# Reading a minibinder interface on a DUF6455 protein

The binder covers a mostly helical surface of its target, a DUF6455 domain-containing protein from Rhodobacterales. On one side of this surface, aromatic rings lie among positively charged side chains. On the other, a tryptophan and several smaller hydrophobic residues sit alongside a histidine and a glutamine.

Target sequence: MKPLGDRKQHYWLVKQMAKATGADVVGAHASGRLAQSDWANLVQTCRECDWSEGCQRWLHTNPKASDAPASCPNCDRFAALQAV

Starting minibinder, 93 residues: MNLGKEKVKVKNEEEVRAVVDEVVDEKYPEIGFAFLIKAEPGNEEVGKEAAKKLIVELLKERIEGFSEEIERIVEEIAEEILEEMKEEERENS

Co-folded model of the target and the binder:
Amino acid sequence: MKPLGDRKQHYWLVKQMAKATGADVVGAHASGRLAQSDWANLVQTCRECDWSEGCQRWLHTNPKASDAPASCPNCDRFAALQAV
Amino acid sequence: MNLGKEKVKVKNEEEVRAVVDEVVDEKYPEIGFAFLIKAEPGNEEVGKEAAKKLIVELLKERIEGFSEEIERIVEEIAEEILEEMKEEERENS
């Protein structure tokens, strides 16, 4: 079992990925689709990721994208949070 | 989440800061979320105040005998931490 990634680092990675993929975090929260605990779970999932260095490089070169890469364990969640 | 958790006693401001730092690290995603959902361009203080309120509430649950003096100390430390979070937000934008 590998050690978990740093909580603060992964908070910022999740936030950057949400921004890059157009996830509507504020709207999702306002409509009841994303609670504070759901957000904490995204960060926890990110901390378990084996691909964090790749994620940082991807975010550096992809400040705006239609979808998170499949290597991101939260990619389906970010897709679900995109504005309709 | 509070099951089996015991409050801590603090003797001085250094011990209060140590507990605040521990709680903020433990709940960093939740505190950041409180900041994020209220923040608007040119209106960052609303988000900061929401996050500060959350930090104070978390410390009330963690520190034994949470007094008004402890609350003032917690608020000062929280202000410093949230100003750092604001700076990191600008750098990561």

All structures and binding effects described here, however plausible, are computed predictions and have not been measured.

The binder uses two helices. On helix 1, Y28 lies against target K8 and Y11, P29 meets target R7, A40 and V43, and F33 sits among target V25, H29, L34, A35, Q36 and W39. On helix 3, M85, E88, E89 and N92 gather around target W12.

Each variant is made from the reference, meaning the best design so far, and compared with it. Changes are always in the binder, and target residues are marked as such.

## 1. E88W

With E88W, predicted binding stays about the same, and the starting design remains the reference. On helix 3, E88 forms a salt bridge with target K8, and it both hydrogen-bonds to and rests against target W12. Tryptophan keeps only the packing, while binder Y28 gains contact with the same ring. The added packing may offset the lost polar interactions.

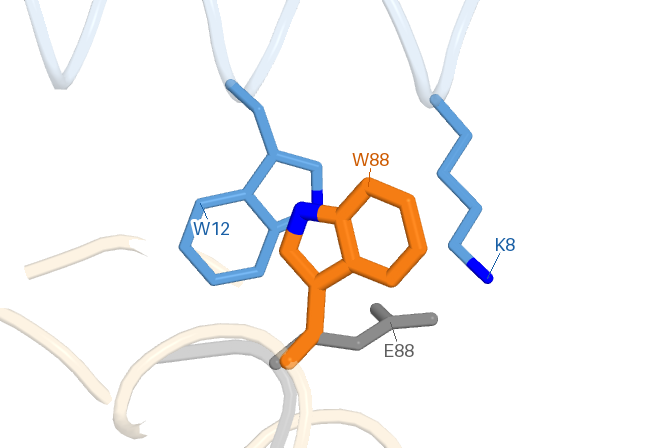
E88W beside target K8 and W12, with the old side chain in gray, the new one in orange and target residues in blue. Only one of the repeated predictions is pictured each time, with dashes for its possible hydrogen bonds; only those that persist from model to model count as bonds in the text.

## 2. E30S, G32R and E89W

This variant is predicted to bind much more weakly and is discarded. In the reference, E30 touches target Q36 and A40, the G32 backbone hydrogen-bonds to target Y11, and E89 pairs with target K15. The variant has no reliable bound arrangement, so its contacts cannot be read. Arginine may crowd a spot where glycine allows a close approach, but the other changes could also contribute.

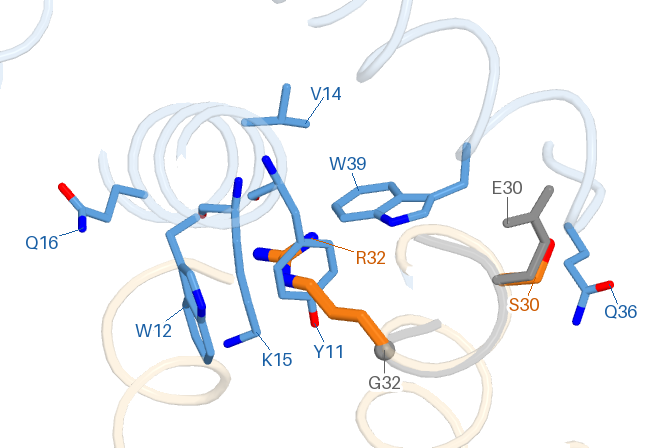
E30S and G32R, overlaid on the reference pose, near target Y11, K15, Q36 and W39.

## 3. L36M

L36M improves the modelled interface and is carried forward in a new reference. Leucine at this helix 1 position lies against target K15 and W39. Methionine keeps both contacts and also reaches target V25. Its unbranched, flexible side chain probably adapts better to this space, and that overall fit may matter more than any one contact.

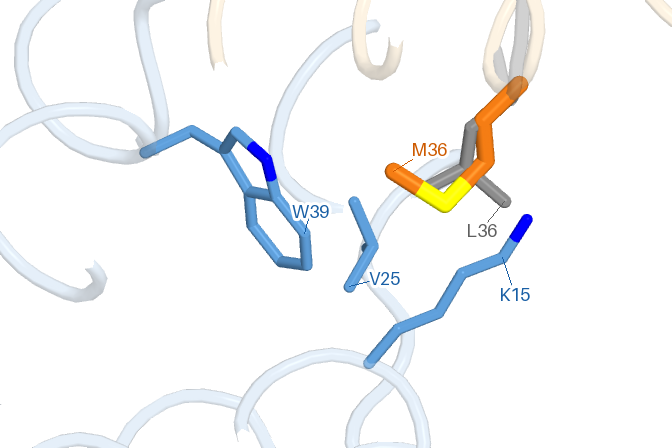
L36M with target K15, V25 and W39.

## 4. G32A, F33I, I37Y and E88D

Together, these changes make the modelled interface deteriorate sharply, and none is kept. Isoleucine at 33 retains target H29 and W39 but gives up the ring's contacts with target V25, L34, A35 and Q36. A32 touches target Y11 without glycine's backbone hydrogen bond, and binder M36 loses target V25 and W39.

Y37 adds contact with target A30 and D88 preserves the salt bridge to target K8, although binder M85 leaves target W12. Thinner packing along helix 1 is a likely cause, but it cannot be assigned to one change.

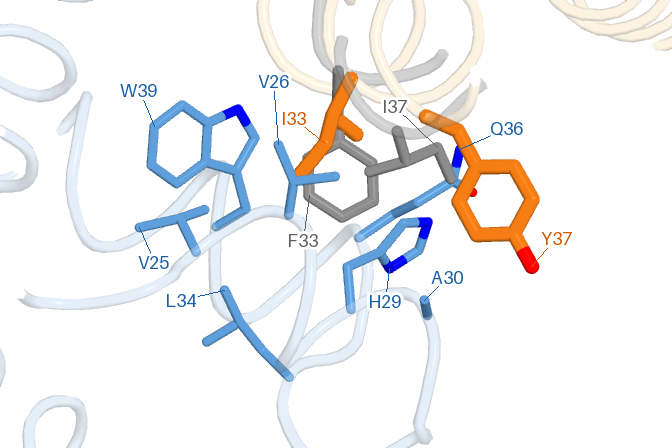
F33I and I37Y among target V25, H29, A30, L34, Q36 and W39.

## 5. M1Y, F33S and E88W

Predicted binding is far weaker for this combination, so the reference stands. The variant cannot be placed on the target with confidence. M1 has no steady target contact in the reference, and E88W alone was neutral in the starting design. Suspicion therefore falls on F33S, which puts a small polar group where a large ring lay against target H29, W39 and their neighbours.

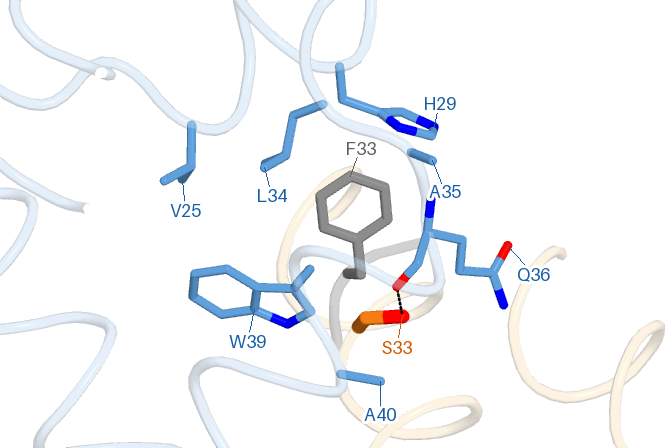
F33S with target V25, H29, L34, A35, Q36 and W39.

## 6. I37S

The I37S variant is predicted to bind more weakly and is dropped. Serine still touches target H29, as isoleucine does, but losses appear elsewhere on helix 1. F33 leaves target V25, and E30 loses both its backbone hydrogen bond to target Q36 and its contact with target A40. The bulk of isoleucine may help to seat this stretch of helix.

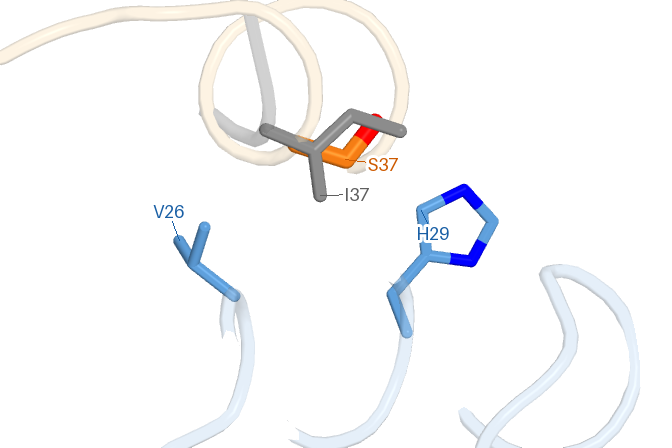
I37S next to target V26 and H29.

## 7. E89M

The modelled interface deteriorates with E89M, and the reference keeps glutamate. Both side chains rest on target W12, but methionine loses the salt bridge to target K15 and offers that lysine nothing in its place. New hydrogen bonds from binder Y28 and E88 to target W12 evidently do not compensate. This suggests that position 89 benefits from engaging the lysine as well as the tryptophan.

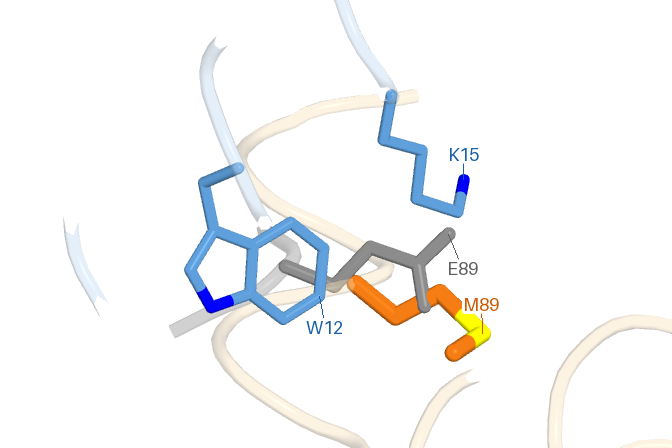
E89M beside target W12 and K15.

## 8. E26K, Y28K and N92Y

These changes are predicted to weaken binding and are not retained. K28 keeps tyrosine's contact with target Y11 but loses target K8. K26, like the glutamate before it, only grazes target R7. Y92 keeps contact with target W12 and the backbone hydrogen bond to target Q16, but loses asparagine's side-chain bond.

Binder D25 and P29 also lose backbone hydrogen bonds to target R7 and W39, respectively. Adding lysines near the positive target R7 and K8 is plausibly unfavorable, though this variant does not isolate charge.

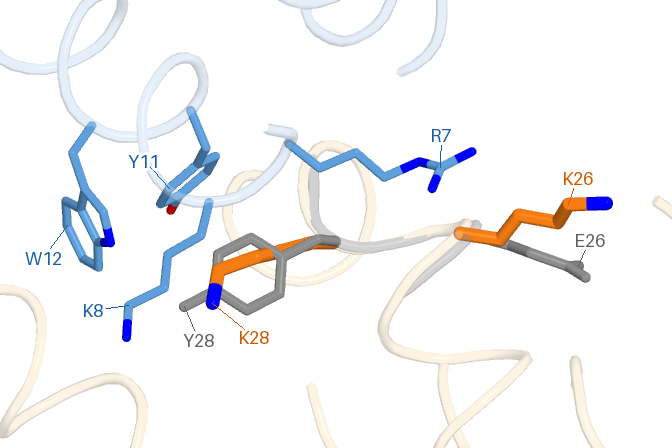
Y28K and E26K near target R7, K8, Y11 and W12.

## 9. D25E, G42E and N92D

The modelled interface is about as good as before, and the reference is unchanged. E25 preserves aspartate's salt bridge and backbone hydrogen bond to target R7, but lies near the like charge of target D6. D92 gives up asparagine's contacts with target W12 and Q16. Position 42 has no steady contact in either form, yet nearby binder E40 and P41 now meet target V26. Gains and losses may cancel.

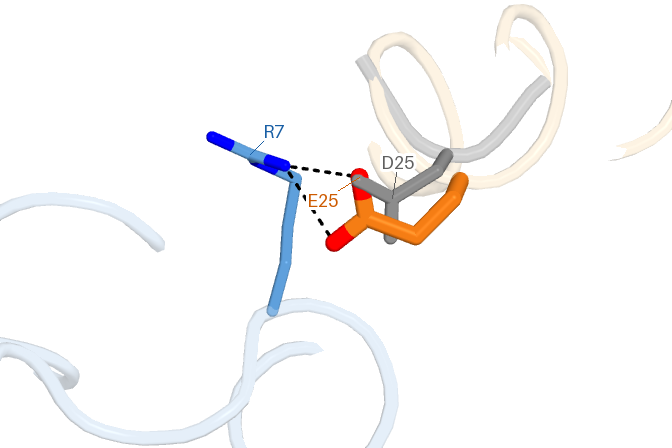
D25E beside target R7.

## 10. Y28H, F33Y and E88D

This variant is expected to bind more weakly and is set aside. H28 adds contact with target R7. Y33 gains hydrogen bonds to target H29 and the backbone of target L34, while losing target V25. However, D88 and M85 both leave target W12, and binder P29 and E30 lose backbone hydrogen bonds to target W39 and Q36. New hydrogen bonds need not help when the surrounding fit suffers, as it appears to here.

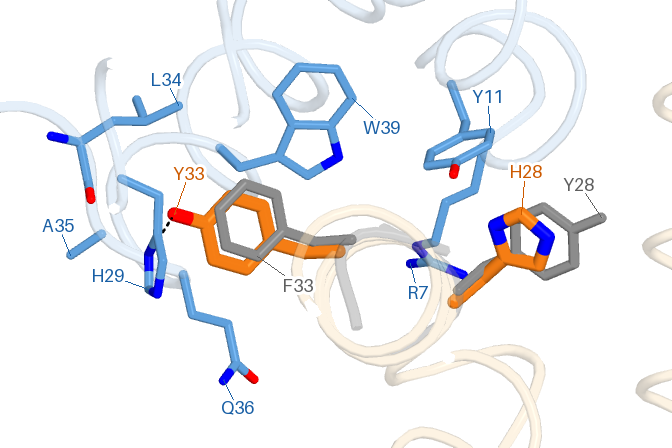
F33Y and Y28H with target R7, Y11, H29, L34 and W39.

## 11. D25A

D25A leaves predicted binding essentially unchanged and is not adopted. Alanine loses the salt bridge to target R7 but keeps the backbone hydrogen bond to it. The charge pair therefore seems to contribute little, perhaps because the attraction barely repays the cost of drawing both groups away from water.

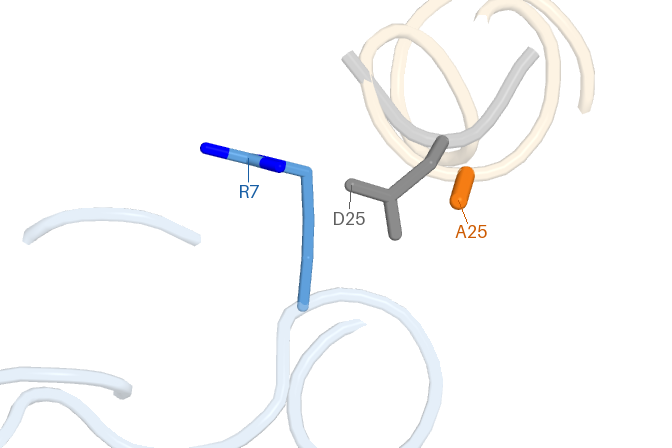
D25A next to target R7.

## 12. M1L, Y28I and E30H

The modelled interface deteriorates with this set, which is discarded. Position 1 still makes no steady contact. I28 retains target K8 and Y11 and adds target R7. H30 touches target Q36, but loses the backbone hydrogen bond to it and the contact with target A40. Farther away, binder N92 loses its side-chain hydrogen bond to target Q16. Either helix 1 change could be responsible.

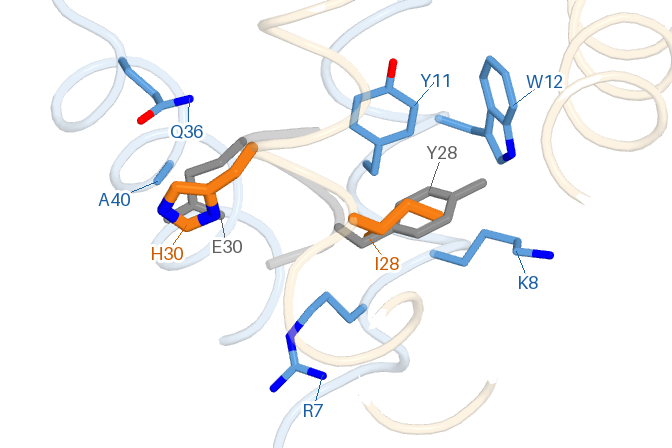
Y28I and E30H with target R7, K8, Y11, Q36 and A40.

## 13. P29D, M36L and E88D

Here the binder is predicted to bind much more weakly, and the reference holds. D29 forms a salt bridge with target R7 while binder D25 loses its own. Proline's contact with target A40 and backbone hydrogen bond to target W39 disappear. L36 touches target V26 but no longer target W39, and D88 loses the salt bridge to target K8.

A charged group probably suits the nonpolar patch at target A40 and V43 poorly. The variant also undoes the helpful L36M, so P29D cannot take all the blame.

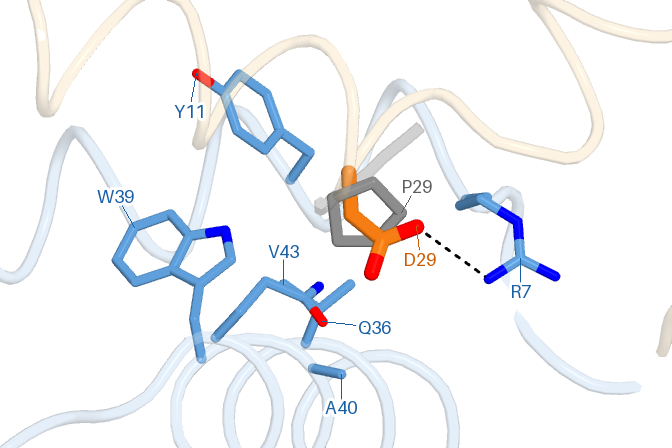
P29D among target R7, W39, A40 and V43.

## 14. Y28E, P29E, E30Y and N92M

The modelled interface deteriorates severely, and these changes are rejected. No dependable bound structure emerges. In the reference, binder residues 28 to 30 span target K8, Y11, Q36, A40 and V43, while N92 hydrogen-bonds to target Q16. Replacing the tyrosine and proline rings with glutamates may remove packing that charge cannot replace, even near a positive surface.

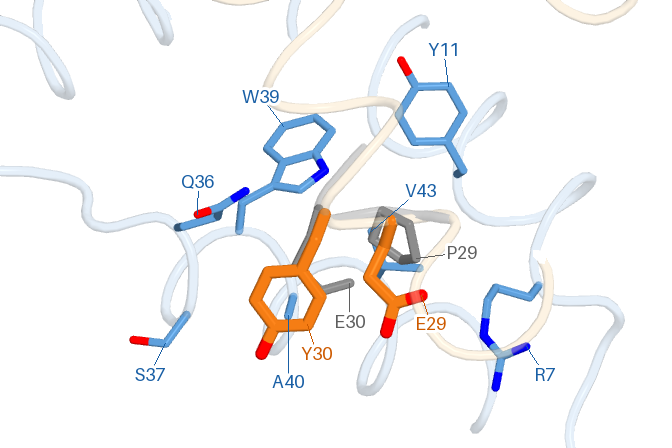
P29E and E30Y near target R7, Q36, W39, A40 and V43.

## 15. E26V, G42N and E89Y

This variant is predicted to bind more tightly, and all three changes enter the reference. Y89 stays on target W12 and exchanges the salt bridge to target K15 for packing against it. An aromatic ring can lie along a lysine's hydrocarbon stem, so tyrosine may supply the contact that methionine lacked.

Binder V26 makes a backbone hydrogen bond to target R7, which glutamate only brushed. N42 has no steady contact, but binder E40 now pairs with target K15 and joins P41 against target V26. Meanwhile, binder D25, P29 and E30 lose backbone hydrogen bonds. With so much rearranged, the credit belongs to the set.

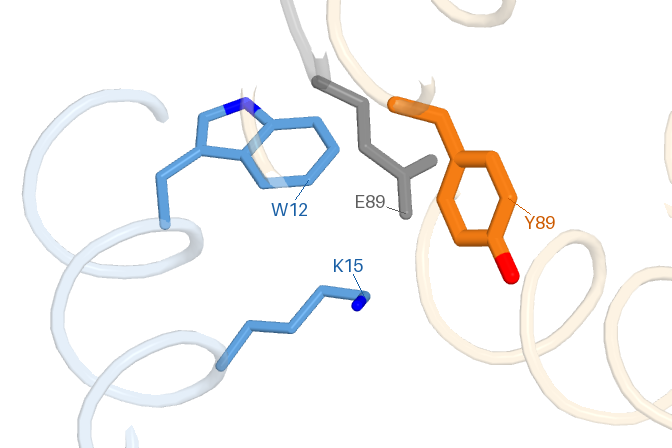
E89Y with target W12 and K15.

## 16. P29I, M36L, I37L and Y89E

Much weaker binding is predicted for these changes, and none is carried forward. I29 keeps target A40 and V43 and adds target R7, L37 still meets target H29, and E89 restores its salt bridge to target K15. That lysine loses its contacts with binder positions 36 and 40, while E30 leaves target A40 and F33 leaves target A35.

These modest shifts do not fully explain so large a decline. Reversing two previously adopted changes and removing proline's backbone constraint may both matter.

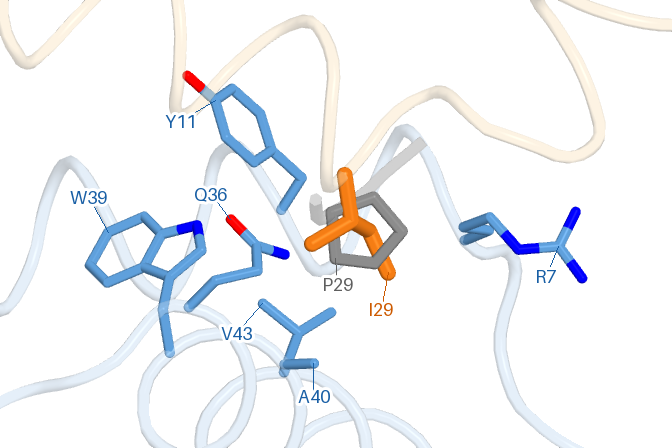
P29I among target R7, W39, A40 and V43.

## 17. M1L, V26Q, P41T and V46E

The modelled interface improves, making this variant the reference. Q26 keeps the backbone hydrogen bond to target R7, and T41 keeps proline's contact with target V26. Neither position 1 nor position 46, on helix 2, has a steady contact before or after.

Binder I37 gains target V26 and E88 hydrogen-bonds to target W12, whereas M36 loses target V25 and E40 loses its salt bridge to target K15. The contacts offer no clear explanation for the gain.

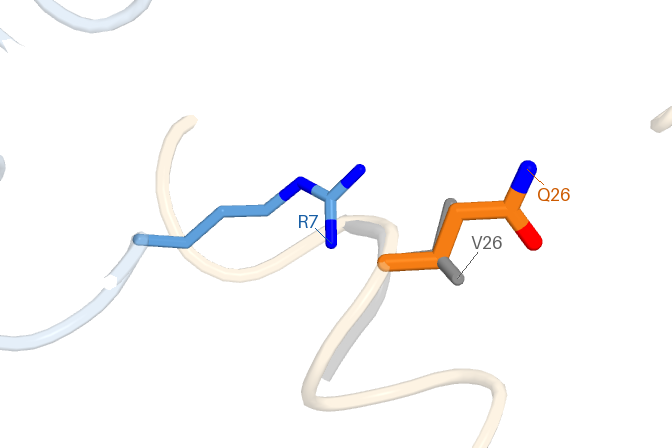
V26Q beside target R7.

## 18. Y28L, E30T, M36R and S93D

This combination is predicted to bind far more weakly and is dropped. Its position on the target is too uncertain to assign contacts. In the reference, Y28 meets target K8, Y11 and W12, E30 meets target Q36 and A40, and the S93 backbone hydrogen-bonds to target K19. M36 lies against target K15 and W39, so arginine there would bring positive charge beside a lysine. That is a plausible penalty, though it is not tested alone.

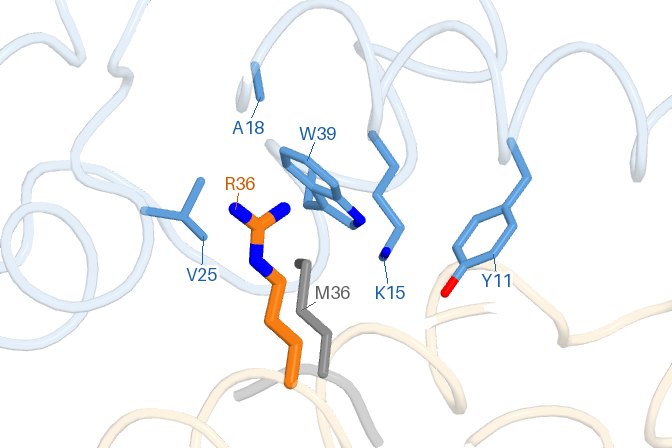
M36R with target Y11, K15, A18, V25 and W39.

## 19. E30N, G32Y and F33Q

With these changes the modelled interface deteriorates greatly, and the reference is retained. No trustworthy placement is found. The changes replace E30 against target Q36 and A40, add a large ring where glycine approaches target Y11, and substitute a polar amide for the phenyl ring beside target W39. Crowding at 32 and lost packing at 33 would both agree with earlier variants.

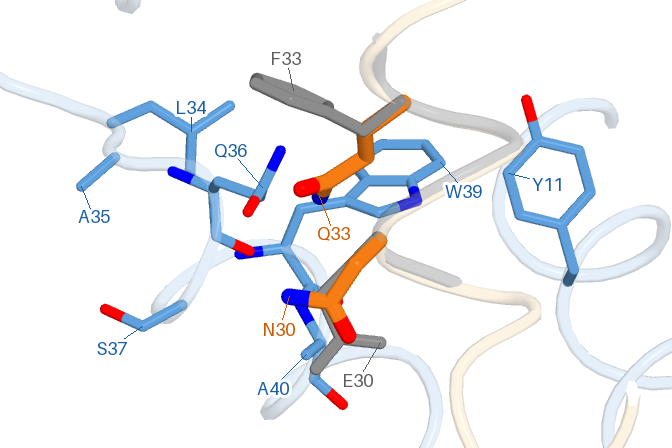
F33Q and E30N, overlaid on the reference pose, near target L34, A35, Q36, W39 and A40.

## The resulting design and what the target wants

The best design is variant 17, which is predicted to bind much more tightly than the start. It carries M1L, E26Q, L36M, P41T, G42N, V46E and E89Y.

Final sequence: LNLGKEKVKVKNEEEVRAVVDEVVDQKYPEIGFAFMIKAETNNEEEGKEAAKKLIVELLKERIEGFSEEIERIVEEIAEEILEEMKEEYRENS

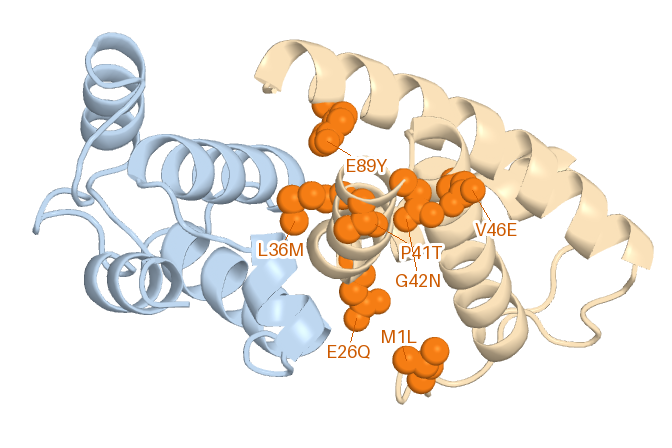
The whole final complex, with the target in pale blue, the binder in pale orange and side chains that differ from the start as orange spheres.

The predictions favor a closely packed helix 1. Tyrosine at 28 lies against target K8 and Y11, proline at 29 covers target A40 and V43, and glutamate at 30 meets target Q36. Glycine at 32 leaves room for target Y11, and phenylalanine at 33 spreads between target H29 and W39. Every variant that alters these positions fares worse, although each contains several changes. Single changes give more direct support for flexible methionine over leucine at 36, and for hydrophobic isoleucine over serine at 37.

On helix 3, the predictions favor surrounding target W12, with a side chain at 89 that also engages target K15, as tyrosine does in the best design. Position 88 accepts glutamate or tryptophan, while the shorter aspartate appears only in variants predicted to bind more weakly. The salt bridge from binder D25 seems dispensable.

The predictions argue against bulk at 32, small or polar replacements for the ring at 33, and new charges at 28, 29 or 36. On this surface, an added hydrogen bond or salt bridge does not appear to make up for disturbed packing.